Engineer: The binder covers a mostly helical surface of a DUF559 domain-containing protein, where leucine, phenylalanine and methionine side chains lie beside several acidic ones.

The target sequence is: MKNTQIFARQLRRSLTPTERRLWYLLRNRHFACYKFRRQHPVGPYILDFACCATRLAIELDGGQHDERRAYDVRRTRWLQSQGWRVLRFWNNEFEEYEDAVMQRILEALESPMPSPRPSP

The starting design, a 75-residue minibinder, is: QDLYIFYVIELIRRARAKGLSPPQIGEILKAMRKERNAFLKKMKKKGKLKTKEGKKEIKELYRKLYEKYKKEIDQ

The two are predicted to dock like this:
Amino acid sequence: MKNTQIFARQLRRSLTPTERRLWYLLRNRHFACYKFRRQHPVGPYILDFACCATRLAIELDGGQHDERRAYDVRRTRWLQSQGWRVLRFWNNEFEEYEDAVMQRILEALESPMPSPRPSP
Amino acid sequence: QDLYIFYVIELIRRARAKGLSPPQIGEILKAMRKERNAFLKKMKKKGKLKTKEGKKEIKELYRKLYEKYKKEIDQ
């Protein structure tokens, strides 16, 4: 089984301007003192921005992923089965409605789902 | 930690506790962001954004904006 498109994207990708703005909001515990990581691996997937303490992933979508819709649904369902919540925003959504996005992120952080127990 | 982000979070929490809807909170935050951006633009024109004095003035503005919009939420 090959996951070459994910690897190629991971290896060659730099932050878009919108991703850079979101990372500035999240990095260094800026957002309500929660620690976010970039490019955080979970199973076969890489999360754009992840808060491990609350199992919250945040992702930006550029809107050109119709052929990848089934992949995105499968990925999200798998992550949810592992106790992760995924918030996905369109790039223009964050750019135009930043304050609403901040409210949704804070709501998710302050109402986390229970994490699976770690193995001893 | 970014002091501005800290104050935005505190205002969101306060507005929620007062029962404001997400759109109402959004309008308050948008207004505050406009004031912040206007002030930063003025500081940039004066060449003060990176000076110790300018950073101190920006910090004081953020505190004043927080108090102003906290008051608006409370009414």

How do the two fit together?

Analyst: The structures and binding effects discussed here are all computed, not measured. The binder's first helix lays Ile5, Val8, Ile9 and Ile12 across a patch that includes the target's Leu25, Phe31, Met102 and Leu106, while its Arg13 and Arg16 pair with target Glu110. The second helix runs past the target's Gln103 and Asp99.

Engineer: Round one is G26K. In the binder's second helix, Gly26 only grazes target Asp99 and Gln103. What does lysine do?

Analyst: Predicted binding stays about the same, so the starting design remains the current lead. Lys26 merely brushes Gln103, and some contacts elsewhere are traded for others. It forms no salt bridge with Asp99, which may be why the added charge brings nothing.

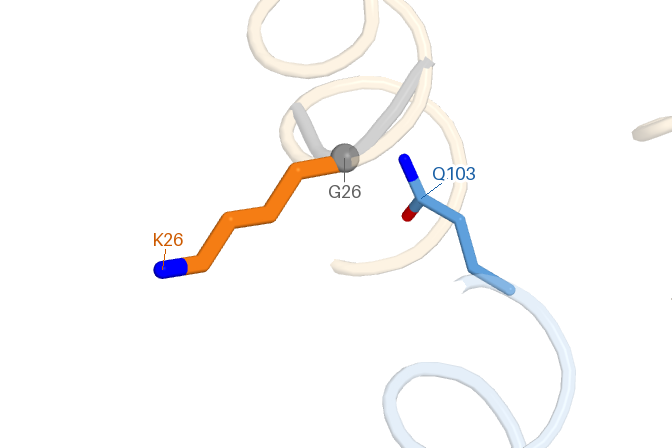
G26K beside target Gln103, with the old binder laid onto the new pose, the old side chain gray, the new one orange and target residues blue. Each close-up shows one of several predicted models, with close polar atoms joined by dashes; a bond that most other predictions lack is treated as absent in the text.

Engineer: Next is R16V+P22S. Binder Arg16 hydrogen-bonds to the backbone of target Gln103, rests against Glu107 and pairs with Glu110. Binder Pro22, in the second helix, bonds to Gln103 through its own backbone.

Analyst: The pair is predicted to improve binding, and both replacements enter the current lead. Val16 has no lasting target contact, while Ser22 keeps the backbone bond and adds a hydrogen bond to Glu107. That new hydroxyl may help, though this round cannot divide the credit.

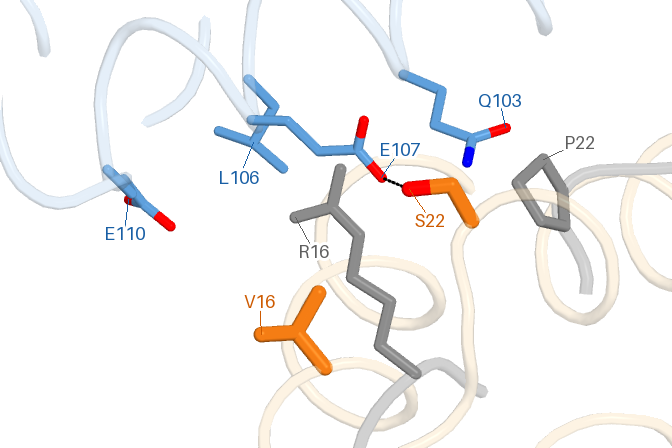
R16V+P22S with target Gln103, Leu106, Glu107 and Glu110.

Engineer: What about G26A+K46A, both in the second helix? Gly26 grazes target Gln103, and Lys46 has no stable contact with the target.

Analyst: Modelled binding improves, so both are carried forward. Ala26 still only brushes Gln103 and Ala46 finds no partner, so the contacts don't explain the gain. Alanine favors a helix more than glycine does and might steady this one, but either replacement could be responsible.

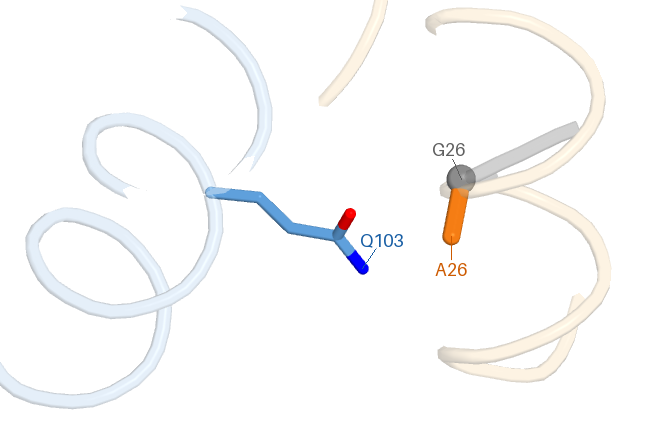
G26A beside target Gln103.

Engineer: Round four is A26H+L29Y. Ala26 skims target Gln103, and binder Leu29, a turn along, lies against Asp99 and Gln103.

Analyst: This is predicted to impair binding severely, and the current lead stands. His26 reaches target Tyr97 and hydrogen-bonds to Asp99, while Tyr29 bonds to Glu98 and touches Asp99 and Met102. But the binder shifts, and its Ser22 loses both hydrogen bonds. The two rings probably need more room than the earlier fit allows.

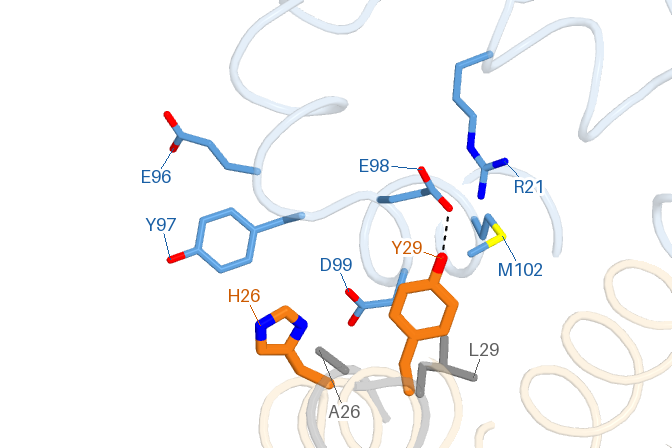
A26H+L29Y near target Tyr97, Glu98, Asp99 and Met102, with the old binder laid onto the new pose.

Engineer: Then comes I5V+R33H. Ile5 sits against target Leu25 and Met102. Arg33, in the binder's second helix, touches target Tyr97 and forms a salt bridge with Asp99.

Analyst: Predicted binding is greatly impaired, so neither is kept. No reliable pose emerges from which to read new contacts. Valine shortens a hydrophobic side chain, and histidine lacks arginine's reach and dependable charge, so either might contribute.

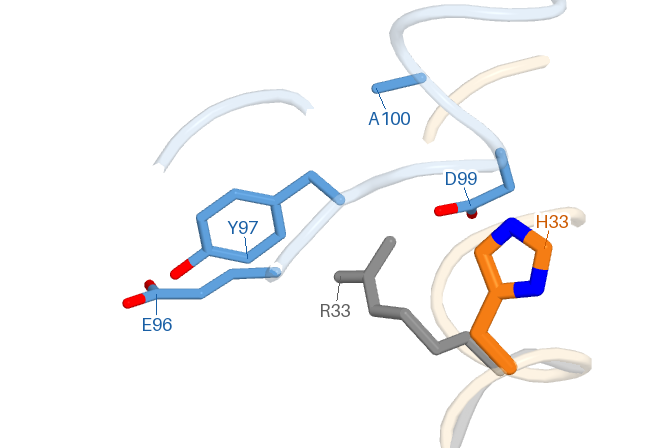
R33H near target Tyr97 and Asp99, with the variant laid onto the earlier design's pose.

Engineer: And I5T+L29V? That changes the isoleucine on target Leu25 and Met102, and the leucine on Asp99 and Gln103.

Analyst: The prediction is a large impairment, and the pair is dropped. Thr5 holds only Leu25 and Val29 only Asp99. Binder Val8 also loses target Met102, and binder Arg33 loses Tyr97. The shorter side chains seem to leave the interface underfilled, though their separate costs are unknown.

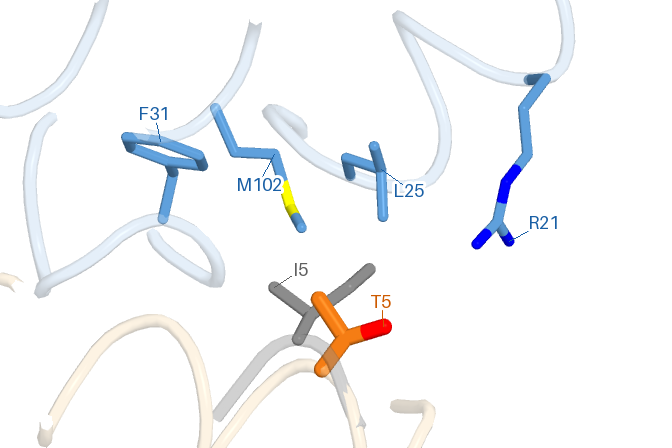
I5T with target Arg21, Leu25, Phe31 and Met102.

Engineer: Round seven is V8Y+R33Y. Val8 touches target Met102 from the first helix, and Arg33 meets Tyr97 and Asp99.

Analyst: Binding is expected to be heavily impaired, leaving the current lead in place. The variant cannot be placed on the target with confidence. Tyrosine may be too bulky at position 8, and at 33 it cannot supply the positive charge that complements Asp99.

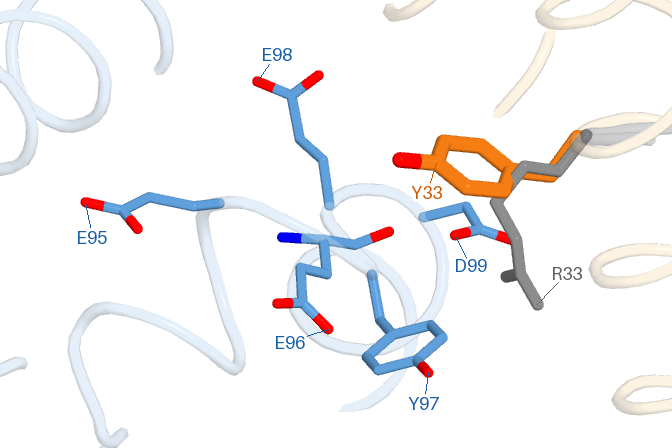
R33Y near target Tyr97, Glu98 and Asp99, with the variant laid onto the earlier design's pose.

Engineer: How does R13K+R33F fare? Arg13 makes a salt bridge with target Glu110, as Arg33 does with Asp99.

Analyst: It sharply impairs computed binding and is set aside. Again the pose is uncertain. Lysine keeps its charge whereas phenylalanine has none, and every variant lacking Arg33 has lacked a dependable pose. That suggests Arg33 matters, although it always changes alongside another residue.

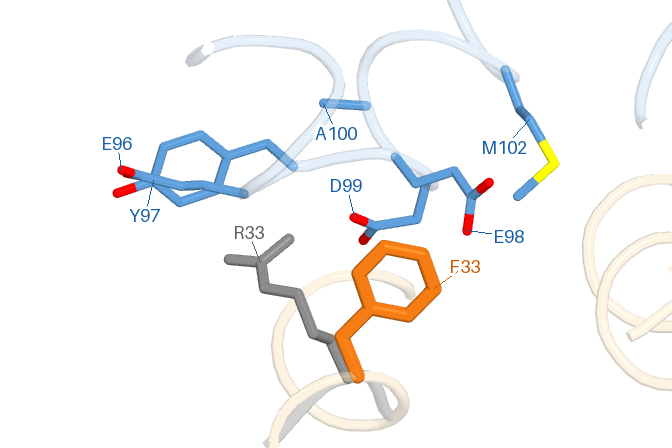
R33F near target Tyr97, Asp99 and Met102, with the variant laid onto the earlier design's pose.

Engineer: Round nine is V16R alone, restoring the starting residue. Val16, in the first helix, has no persistent target contact.

Analyst: The reversal is predicted to impair binding greatly, so valine stays. Arg16 regains its bond to the backbone of target Gln103 but not its salt bridge with Glu110. The pose shifts, binder Ser22 loses Glu107, and binder Ile5 loses Met102. Arginine may interfere with the neighboring serine's bond, which would explain how a residue without contacts can be the better choice.

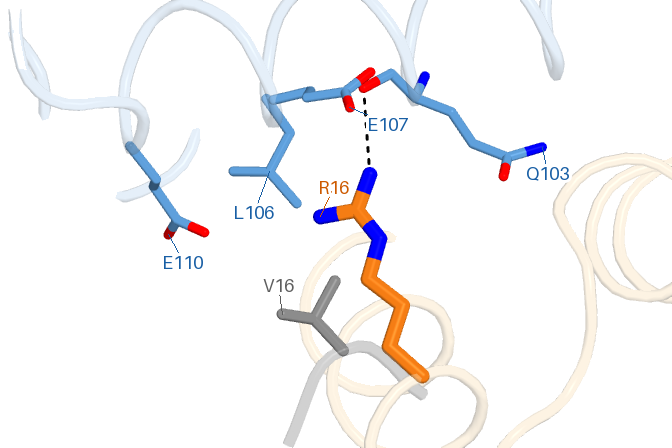
V16R with target Gln103, Leu106, Glu107 and Glu110.

Engineer: What of I9V? Ile9, in the first helix, nestles against target Phe31, Ala32 and Leu106.

Analyst: Modelled binding is essentially unchanged, and the current lead keeps isoleucine. Val9 retains Phe31 and Ala32 but no longer reaches Leu106. That contact appears dispensable, perhaps because binder Ile12 also covers Leu106.

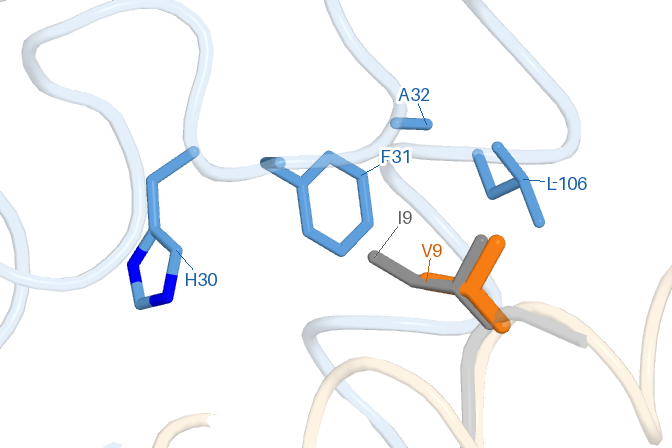
I9V with target His30, Phe31, Ala32 and Leu106.

Engineer: Next is I12E+S22G. Ile12 rests on target Gln103 and Leu106, and Ser22 hydrogen-bonds to Gln103 and Glu107.

Analyst: Together they badly impair predicted binding and are discarded. The binder adopts a different pose, in which Glu12 touches target Gly62, bonds to His65 and pairs with Arg68, while Gly22 holds nothing steadily. A charge beside Leu106 and the loss of serine's hydroxyl plausibly both disfavor the original site.

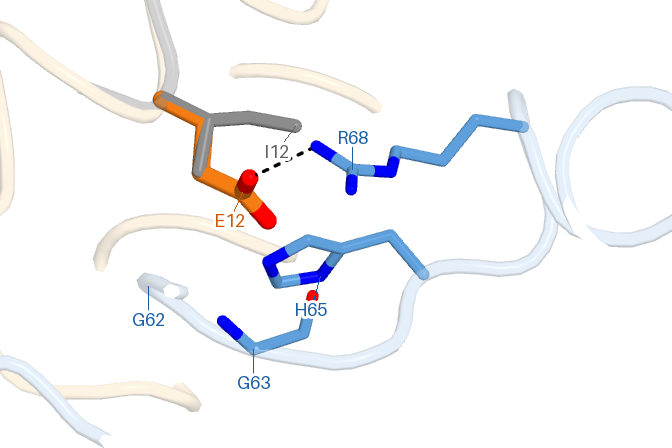
I12E near target Gly62, His65 and Arg68, with the old binder laid onto the new pose.

Engineer: Round twelve is V8F+R13V. Val8 contacts target Met102, and Arg13 pairs with Glu110.

Analyst: A large impairment is predicted, so neither goes forward. The binder sits differently, with Phe8 on target Asp99 and Val13 on Ala32. Added bulk at one position and a lost salt bridge at the other could each dislodge the first helix.

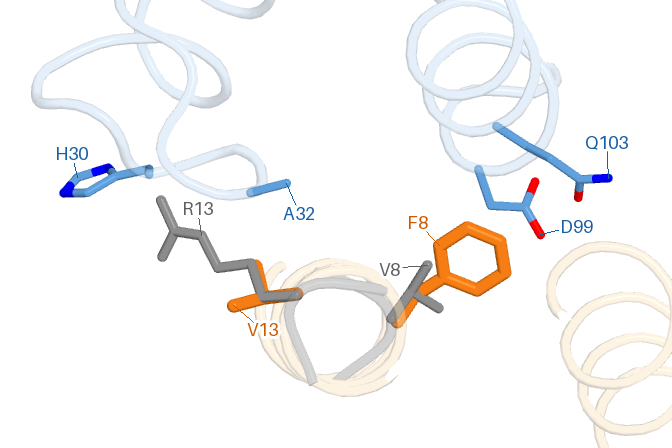
V8F+R13V near target Ala32 and Asp99, with the old binder laid onto the new pose.

Engineer: And L29V+R36Y, in the second helix? Leu29 lies on target Asp99 and Gln103, while Arg36 has no regular partner on the target.

Analyst: Computed binding is strongly impaired, and the current lead holds. Val29 keeps only Asp99, and Tyr36 gains no lasting contact. The pose shifts, bringing binder Phe6 onto target Tyr24, Leu25 and His30 but breaking the bridge from binder Arg13 to Glu110. Both variants with Val29 lose its Gln103 contact, hinting that leucine's reach matters, though neither isolates it.

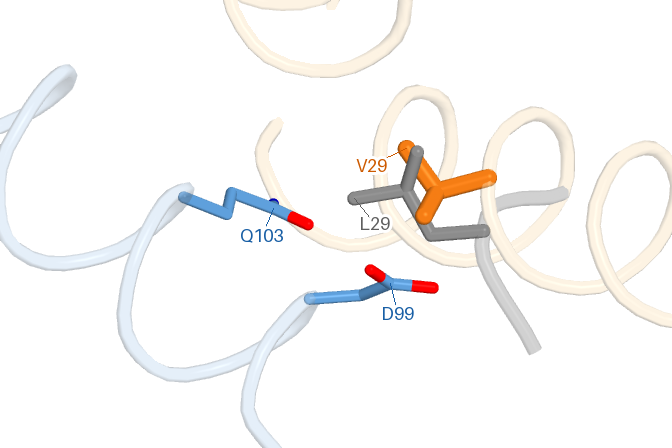
L29V with target Asp99 and Gln103.

Engineer: Round fourteen is K48R. Lys48 lies in a binder loop, without sustained target contact.

Analyst: There is no appreciable change in predicted binding, so lysine stays. Arg48 doesn't engage the target either, and exchanging like charges away from the interface presumably matters little.

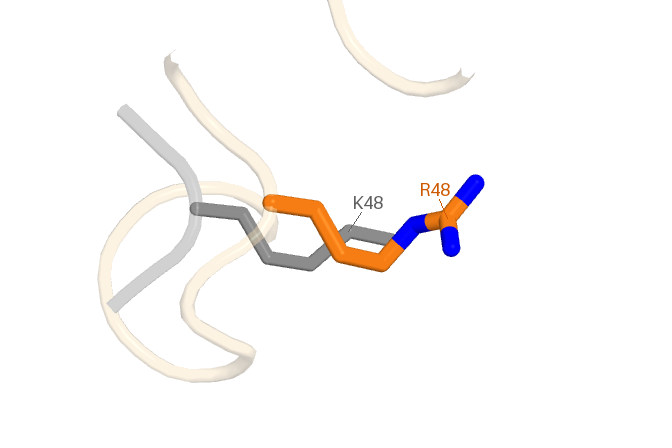
K48R, with no target residue close enough to be drawn.

Engineer: What does I5E do by itself? Ile5 leans on target Leu25 and Met102.

Analyst: It is predicted to impair binding severely and is not kept. Glu5 touches the same two residues, so the contacts alone don't account for it. The likely cost is taking a carboxylate out of water and setting it against nonpolar side chains.

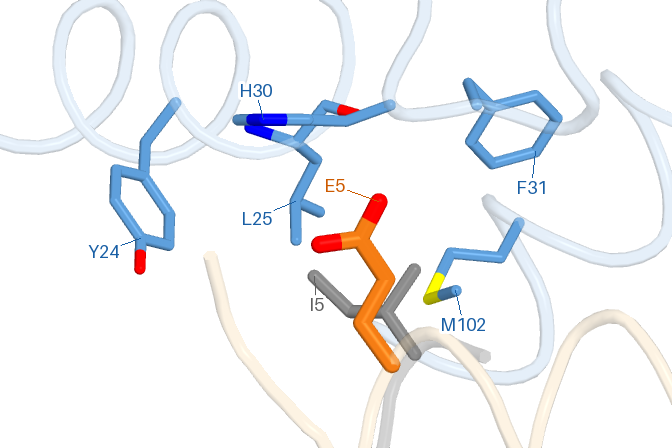
I5E among target Tyr24, Leu25, Phe31 and Met102.

Engineer: Round sixteen is I12V, at the isoleucine lying against target Gln103 and Leu106.

Analyst: Predicted binding improves, and Val12 joins the current lead. It keeps both contacts. Elsewhere, binder Asp2 gains a salt bridge with target Arg21 and a contact with Leu25, while binder Val8 trades Met102 for Asp99. The smaller side chain may let the first helix settle more comfortably.

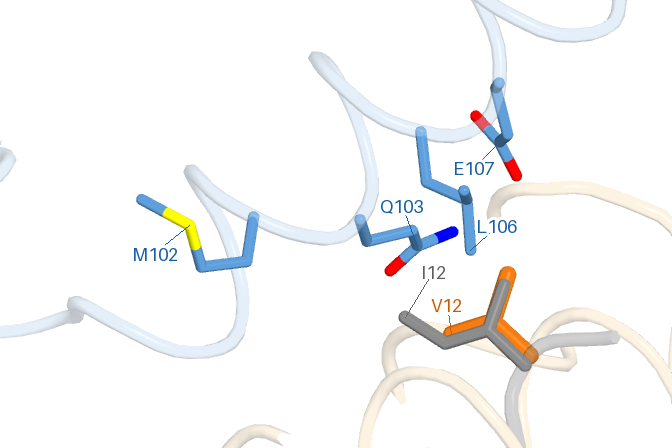
I12V with target Met102, Gln103, Leu106 and Glu107.

Engineer: How about R13V on its own? Arg13 lies against target Glu110 and forms a salt bridge with it.

Analyst: That impairs modelled binding, so arginine is retained. Val13 touches target Leu106 instead, the pose shifts, and binder Asp2 loses Leu25 while gaining a hydrogen bond to Tyr24. The new contacts apparently don't repay the lost charge pair.

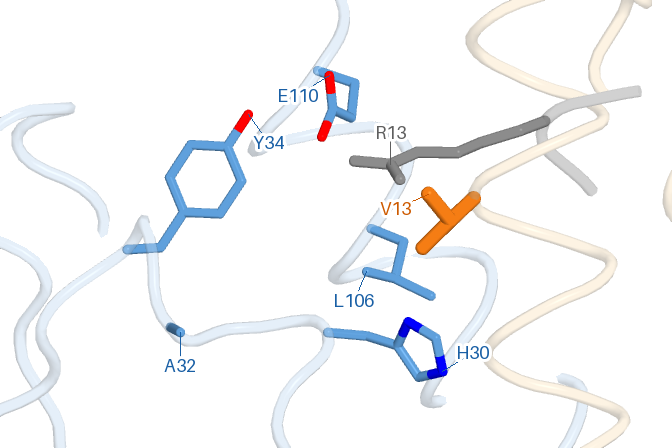
R13V with target Ala32, Leu106 and Glu110.

Engineer: Which design comes out best overall?

Analyst: The one from round sixteen, carrying I12V+R16V+P22S+G26A+K46A. It is predicted to bind far better than the start, and its interface is modelled with confidence.

Its sequence is: QDLYIFYVIELVRRAVAKGLSSPQIAEILKAMRKERNAFLKKMKKAGKLKTKEGKKEIKELYRKLYEKYKKEIDQ

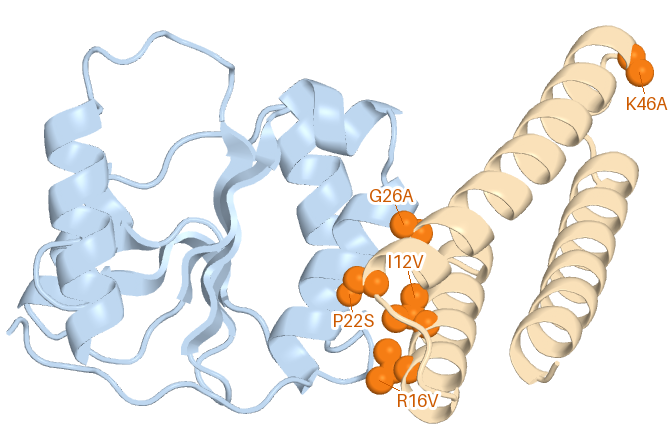
The whole final complex, with the target pale blue, the binder pale orange and side chains that differ from the start as orange spheres.

Engineer: So what does this target want from a binder?

Analyst: The predictions favor modest aliphatic side chains along the first helix, facing the target's Leu25, Phe31, Met102 and Leu106. That means isoleucine at binder position 5, valine at 8 and 12, and either at 9. On the second helix, they favor keeping Leu29 against target Asp99 and Gln103.

Around that core they favor polar partners: binder Arg13 for target Glu110, Ser22 for Gln103 and Glu107, and Arg33 for Asp99. Valine is preferred to arginine at 16, and alanine suits 26. The evidence for Val8, Ser22, Ala26, Leu29 and Arg33 is less certain because it comes from paired replacements.

They argue against putting a negative charge on the hydrophobic patch, giving up either bridging arginine, and probably against bulky rings at 8, 26 or 29. Extra contacts bring no predicted benefit here when they come with a displaced binder.